Engineer: The surface this nanobody covers is almost entirely helical, a mix of hydrophobic and polar side chains on the UPF0342 protein SAMN02745249_01401 from Carnobacteriaceae.

The target sequence is: MANIYDTANQLEGELREAEQYKALAKAYEEIRADEAASEVLTEFQALQQTLYEKQQAGEEISEEEALQAQNVSGKMTENELTMELMEKERALNQVLNDINGIIMKPVQDIYQG

The starting nanobody, our first baseline, is: DVQLVESGGGLVQAGGSLRLSCAASGFTFSFFDVYWGRQAPGKGREWVSGIYFFDGKTAYASSVKGRFTISRDNAKNTLYLQMNNLKPEDTALYYCAKDEFLRLGSVYWGQGTQVTVSS

Predicted starting complex, target first:
Amino acid sequence: MANIYDTANQLEGELREAEQYKALAKAYEEIRADEAASEVLTEFQALQQTLYEKQQAGEEISEEEALQAQNVSGKMTENELTMELMEKERALNQVLNDINGIIMKPVQDIYQG
Amino acid sequence: DVQLVESGGGLVQAGGSLRLSCAASGFTFSFFDVYWGRQAPGKGREWVSGIYFFDGKTAYASSVKGRFTISRDNAKNTLYLQMNNLKPEDTALYYCAKDEFLRLGSVYWGQGTQVTVSS
């Protein structure tokens, strides 16, 4: 093995060929081709950004923001394309978590014995 | 500050039950996916169960399906794992984690609670 960065680049290439990666990319393209689904996803992303910024600032959400989150979540679950996106994101996330666990094992071994 | 604090672990006989709790703070709990993972001594991390914020769907690793039940109480910012019919191979450090939809790889996890199942 030449070095660990060459191995990391090979992993990137293999991840791009993984069924979970391709499925997520396809689901996202299908949303971008559908105006109603695109609007729902855009609304979700805007709210997600607002809530993320409040988390970083140590702020609590308002009652209005909590209701809005519930409403946007409902729209996401009622649209077939956004539901498909969420399912494919879950699948890819599991792969990434498994890979991260493998990568971190040597560091954990140092501290855990 | 994001905090995930697990509790409810302990020593239990095979066939027994435990209920784990994870108290969350510092983020909008109801708007994030949350899950349980575990790590046995000398082994890699294993995803155990998750619950998704937008539809409340649950998922389970095959090794625990039918024995473990994940739930959450958004009003109390608490994630639960009910573990029934415990086996020695369930012995592990159990931790809760949050993840962010569309920001994959942005994982925050707690320090964990030890579960030890004796035969």

Analyst: Every structure and binding effect we discuss is predicted by computation, and none is measured. Residues are numbered sequentially along each chain, not by an antibody scheme.

Engineer: Is this binder improved by F31→M/L104→K?

Analyst: It appears not; predicted binding worsens. The mutant trades a CDR1 ring for a flexible chain and puts a charge in CDR3. Neither it nor the starting design has a reliable placement on the target, so contacts cannot explain the drop.

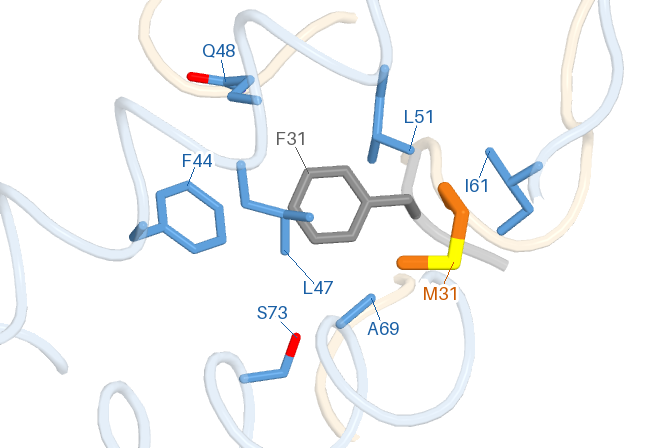
Binder F31→M, with the old side chain gray, the new one orange, and target residues including F44, L47 and L51 blue. In every panel, a dashed line is a polar contact in that particular model; the text counts only contacts that most of the models share.

Engineer: F54→R/F101→L: good idea or bad idea for binding?

Analyst: Bad idea; modelled binding drops. CDR2 and CDR3 each give up an aromatic ring, but the binding geometry remains uncertain and the effects cannot be separated.

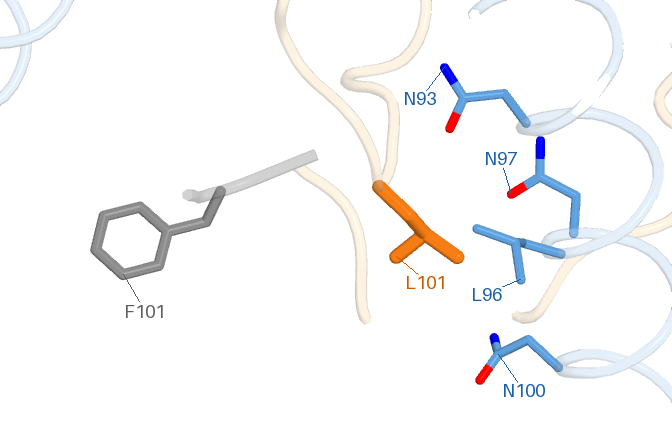
Binder F101→L near target N93, L96 and N97, with the old binder laid onto the new pose.

Engineer: Determine whether binding rises after F54→H/R103→H.

Analyst: No, it is predicted to fall. Histidine makes the CDR2 position more polar and largely removes a CDR3 charge. Again, there is no dependable complex to interpret.

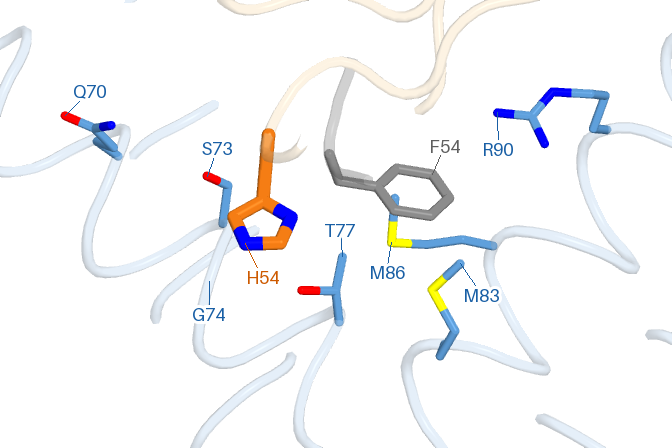
Binder F54→H near target S73, T77, M83 and M86.

Engineer: Is the binder improved by T28→S?

Analyst: It appears not; computed binding worsens. CDR1 loses only a methyl group, and without a trustworthy pose the reason stays open. The starting design remains the baseline.

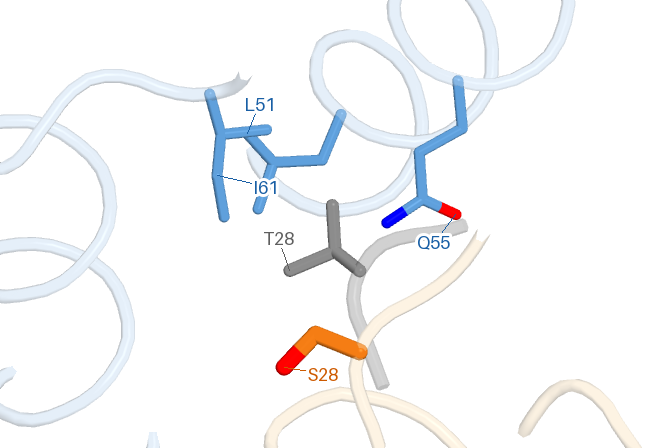
Binder T28→S near target L51, Q55 and I61.

Engineer: F54→V/D99→Y: good idea or bad idea?

Analyst: Good idea; predicted affinity rises sharply, and this becomes the baseline. The binder now takes a definite position. Its V54 in CDR2 nestles against target S73, M76, T77, M83 and M86, while its Y99 in CDR3 hydrogen-bonds to target E89 and rests against E89 and N93.

Compact valine may suit the methionine-rich patch, and losing aspartate may relieve repulsion from target E89. The replacements arrive together, so neither earns the credit alone.

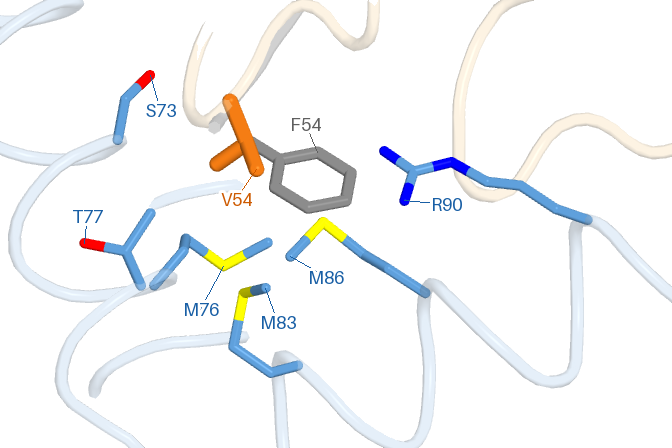
Binder F54→V near target S73, M76, T77, M83 and M86.

Engineer: Does binding rise after F31→V/Y99→H?

Analyst: No, it falls steeply in the prediction. In the baseline, binder F31 lies against target F44, L47, Q48, L51 and A69, and binder Y99 bonds to target E89. The mutant has no reliable pose. The shorter side chains may fail to reach those partners, though either could be responsible.

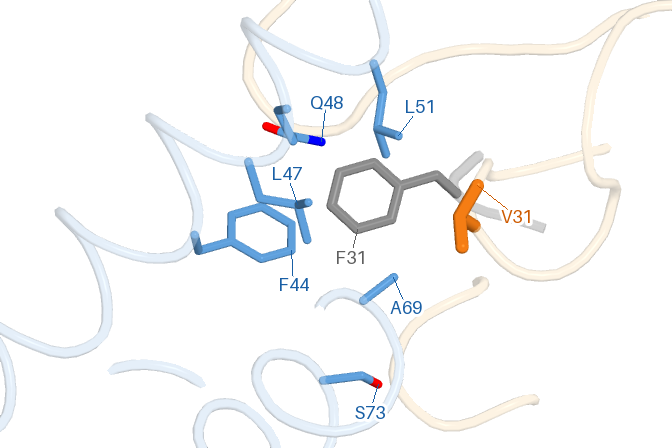
Binder F31→V near target F44, L47, Q48, L51 and A69.

Engineer: Is the binder improved by F53→W?

Analyst: It appears so; predicted binding strengthens, and W53 joins the baseline. Phenylalanine at this CDR2 position contacts only target F44, whereas tryptophan also reaches L47 and S73. Elsewhere, binder F27 meets target Q55, binder F31 meets target A66, and the binder's G42 backbone hydrogen-bonds to target K105. Binder D33 loses its salt bridge to target R90. The broader ring plausibly covers enough hydrophobic surface to help outweigh that loss.

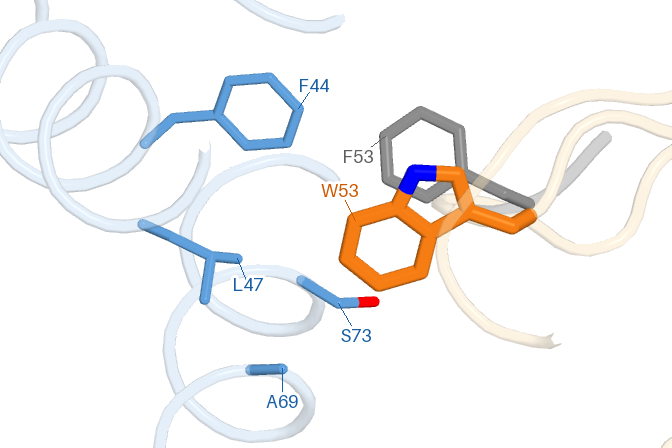
Binder F53→W near target F44, L47, A69 and S73.

Engineer: F27→L: good or bad for binding?

Analyst: Bad; computed binding drops. The CDR1 phenylalanine rests on target Q55, which leucine only grazes. Binder T28 and F31 also lose target I61, and F31 loses target A66. Gains elsewhere, including the salt bridge from binder D33 to target R90, do not compensate. The ring may help position the loop.

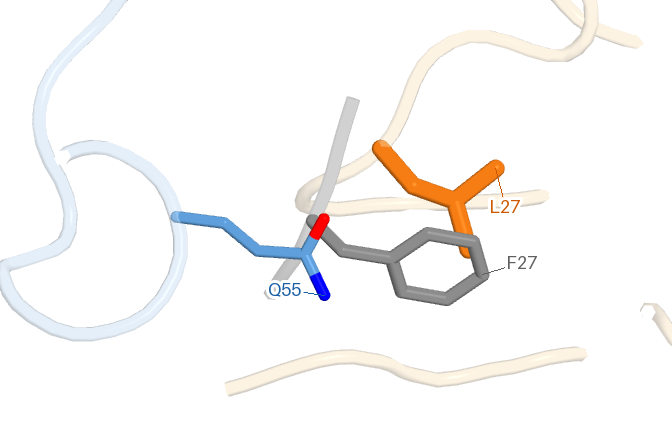
Binder F27→L beside target Q55.

Engineer: Determine whether binding rises after G26→K/R103→Y.

Analyst: No, predicted binding falls sharply, and the placement becomes uncertain. Beforehand, binder G26 in CDR1 just brushes target Q55, as binder R103 in CDR3 does target E89. Such marginal contacts do not explain so large a loss.

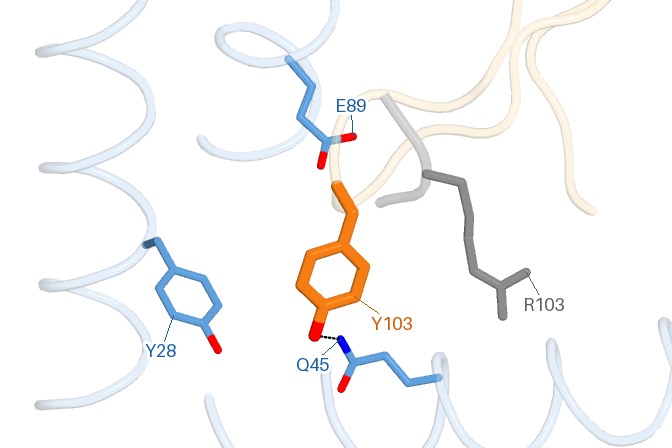
Binder R103→Y near target Y28, Q45 and E89.

Engineer: Is the binder improved by D55→P/L102→S?

Analyst: It appears not; modelled binding is far weaker. Binder D55 in CDR2 forms a salt bridge with target R90 and contacts M83, while proline merely skims target T77. In CDR3, serine keeps the backbone hydrogen bond to target E89 but loses leucine's packing against target L41 and Q45. Despite new contacts elsewhere, losing the charge pair, the hydrophobic cover or both probably costs the mutant.

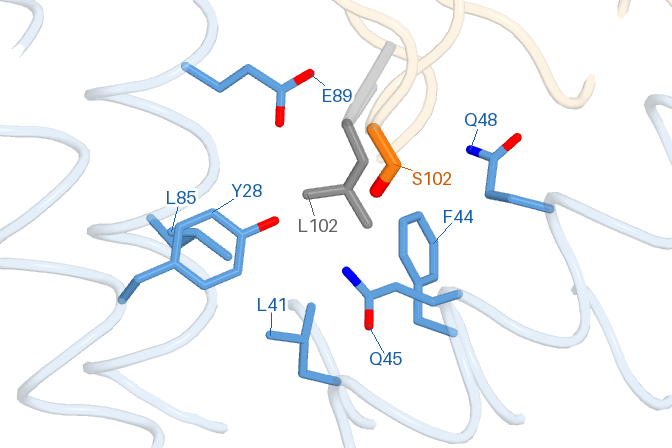
Binder L102→S near target L41, Q45 and E89.

Engineer: Y52→E/W53→L: good idea or bad idea?

Analyst: Bad idea; expected affinity plunges, and no clear pose remains. In the baseline's CDR2, Y52 leans on target R90 and W53 covers target F44, L47 and S73. Glutamate could in principle pair with arginine, but the result suggests that at least one of these rings matters more.

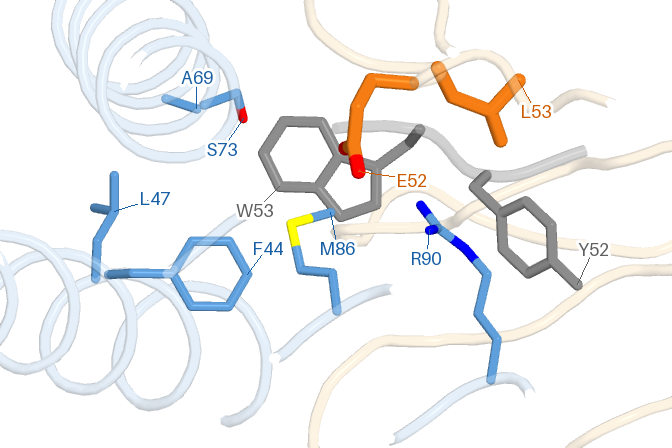
Binder Y52→E/W53→L near target F44, L47, S73 and R90.

Engineer: Does binding rise after L104→Y?

Analyst: No, it is predicted to fall. This CDR3 leucine fits among target E89, L92, N93 and L96, and tyrosine retains only E89 and L96. Nearby, binder E100 loses its hydrogen bond to target Q48, and binder L102 loses target L41. A long, flat ring seems to fit this helical surface less well than a branched chain.

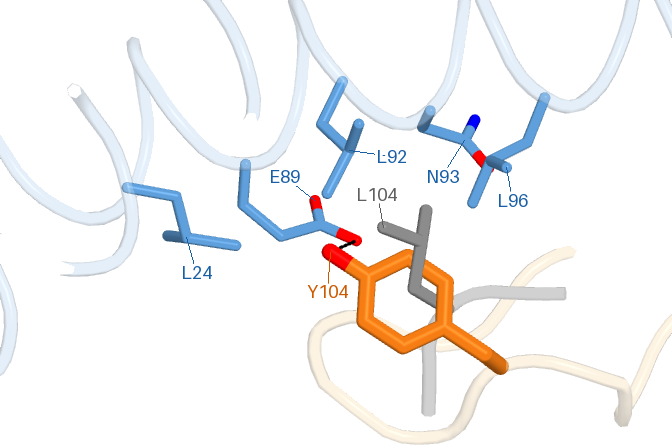
Binder L104→Y near target E89, L92, N93 and L96.

Engineer: Is the binder improved by F31→L/F32→Y?

Analyst: It appears so; computed binding strengthens, and both CDR1 replacements enter the baseline. Binder L31 keeps target L51 and A69 while giving up I61 and A66. Binder Y32 settles against target L51, which F32 hardly reaches. Binder K98 also gains a hydrogen bond to target Q55, while binder D55 loses target M83. A smaller residue at 31 may let its neighbour sit closer, but their separate contributions are unknown.

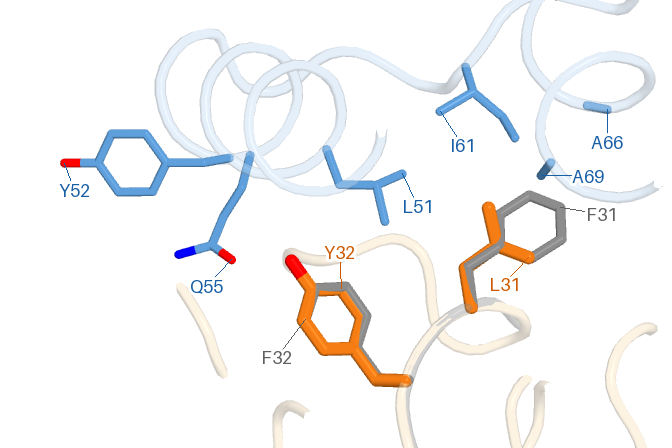
Binder F31→L/F32→Y near target L51, Q55, I61 and A69.

Engineer: V54→P: good or bad for binding?

Analyst: Bad; predicted binding drops a long way. Proline keeps target S73 and M86 but exchanges F44 and M76 for T77 and M83. Binder W53 and D33 gain contacts, yet binder F27 and Y32 lose their packing, and the bond to target K105 goes. Proline's constrained backbone may reshape CDR2 and shift the whole binder.

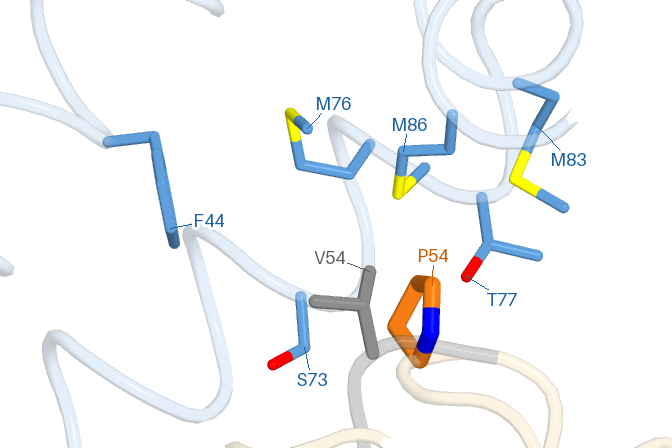
Binder V54→P near target F44, S73, M76 and M86.

Engineer: Determine whether binding rises after L31→D.

Analyst: No, modelled binding falls heavily, and the binder has no settled position. Its L31 sits against target L51 and A69, nonpolar side chains that offer a carboxylate no partner. Burying a charge there is probably costly.

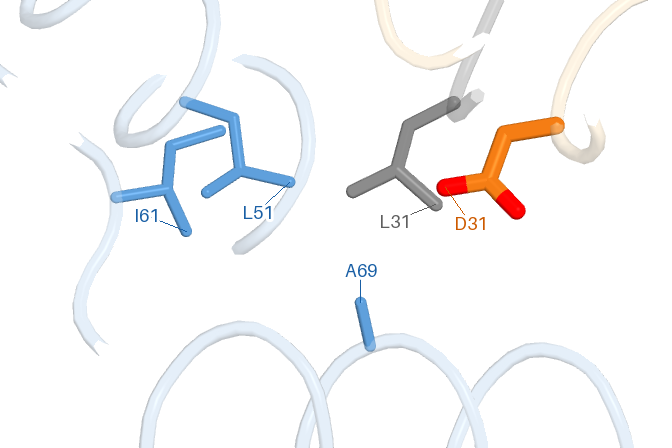
Binder L31→D near target L51, I61 and A69.

Engineer: Is the binder improved by L31→A/Y32→K?

Analyst: It appears not; predicted binding is much worse, with no dependable pose. Both baseline residues press against target L51. Alanine offers less surface and lysine brings a charge, so either could undo that hydrophobic contact.

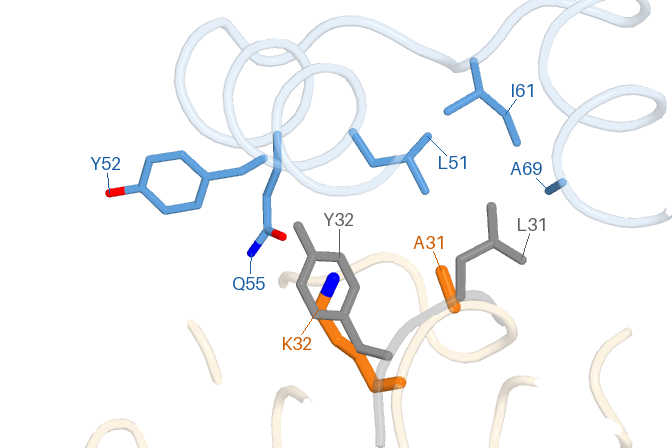
Binder L31→A/Y32→K near target L51, Q55 and A69.

Engineer: Y35→T/W53→A: good idea or bad idea?

Analyst: Bad idea; computed affinity drops steeply, and the geometry is unresolved. Binder Y35 in CDR1 hydrogen-bonds to target N93, a distance threonine probably cannot span. Alanine likewise has little with which to replace tryptophan against target F44, L47 and S73. How the loss divides between them is unclear.

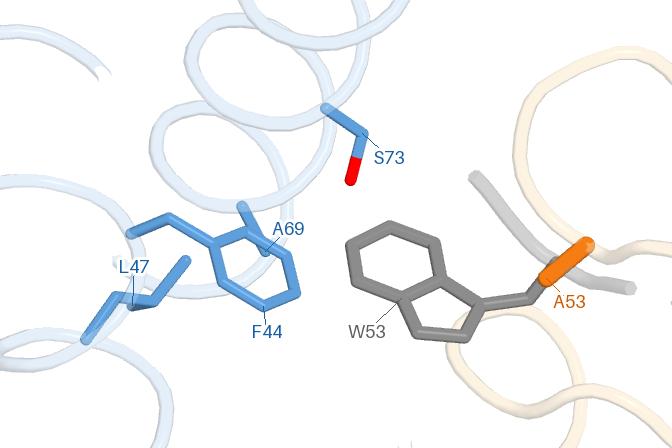
Binder W53→A near target F44, L47, A69 and S73.

Engineer: Does binding rise after L104→K alone?

Analyst: No, it falls sharply in the prediction. Leucine's contacts with target E89, L92, N93 and L96 vanish, and lysine finds no lasting partner, even in acidic E89. Binder E100 also lets go of target Q48, and binder Y32 of target L51. Together with the tyrosine result, this suggests a site suited to a medium-sized aliphatic chain.

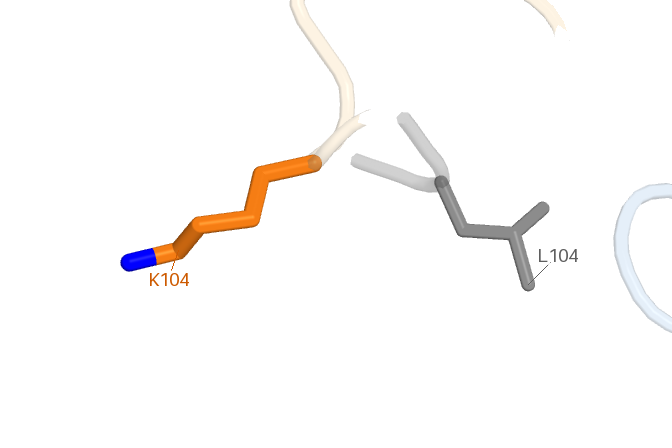
Binder L104→K, with the old binder laid onto the new pose and no target residue close enough to draw.

Engineer: Is the binder improved by G26→S/F101→N?

Analyst: It appears not; predicted binding worsens greatly, and the mutant cannot be placed with confidence. Binder F101 in CDR3 lies among target F44, M76, L85, M86 and E89, with its backbone bonded to target Q48, whereas binder G26 scarcely meets target Q55. Putting polar asparagine in that largely hydrophobic site is the likelier cause, although the glycine replacement may contribute.

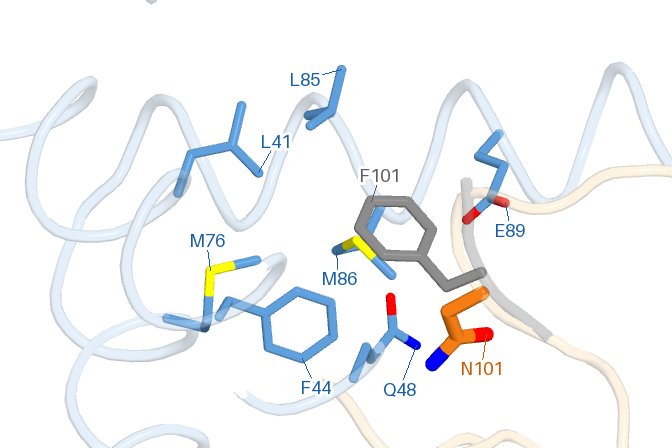
Binder F101→N near target F44, M76, L85 and M86.

Engineer: Which design ranks highest overall?

Analyst: The one carrying F31→L/F32→Y/F53→W/F54→V/D99→Y. It is predicted to bind far better than the start, with a confidently modelled interface.

Its sequence is: DVQLVESGGGLVQAGGSLRLSCAASGFTFSLYDVYWGRQAPGKGREWVSGIYWVDGKTAYASSVKGRFTISRDNAKNTLYLQMNNLKPEDTALYYCAKYEFLRLGSVYWGQGTQVTVSS

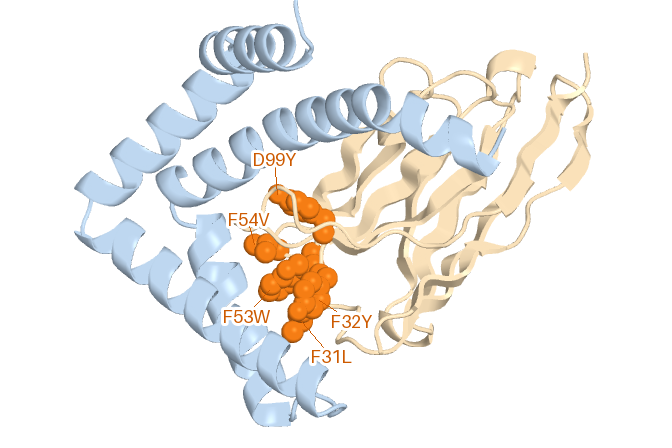
The whole final complex, with the target pale blue, the binder pale orange and the side chains that differ from the start as orange spheres.

Engineer: What does this target want from a binder?

Analyst: The predictions favor a hydrophobic centre, with binder W53, V54 and F101 gathered around target F44 and the nearby methionines. That means a broad aromatic at 53, a compact branched residue at 54, and probably an aromatic at 101. On the flanks, they favor binder L31 and Y32 against target L51, a ring at binder 27 against target Q55, and binder leucines at 102, against target L41, and 104, against target L92 and L96.

Polar partners surround that packing in the model. Binder Y99 and Y35 hydrogen-bond to target E89 and N93, respectively, and binder D55 and K57 form salt bridges with target R90 and E87, though no mutant isolates their value.

The predictions disfavor aspartate at binder 31, lysine or tyrosine at 104, proline at 54, and smaller side chains at 27 or 53. Several weaker mutants gain contacts elsewhere, so a new contact is best weighed against the hydrophobic packing lost along with it.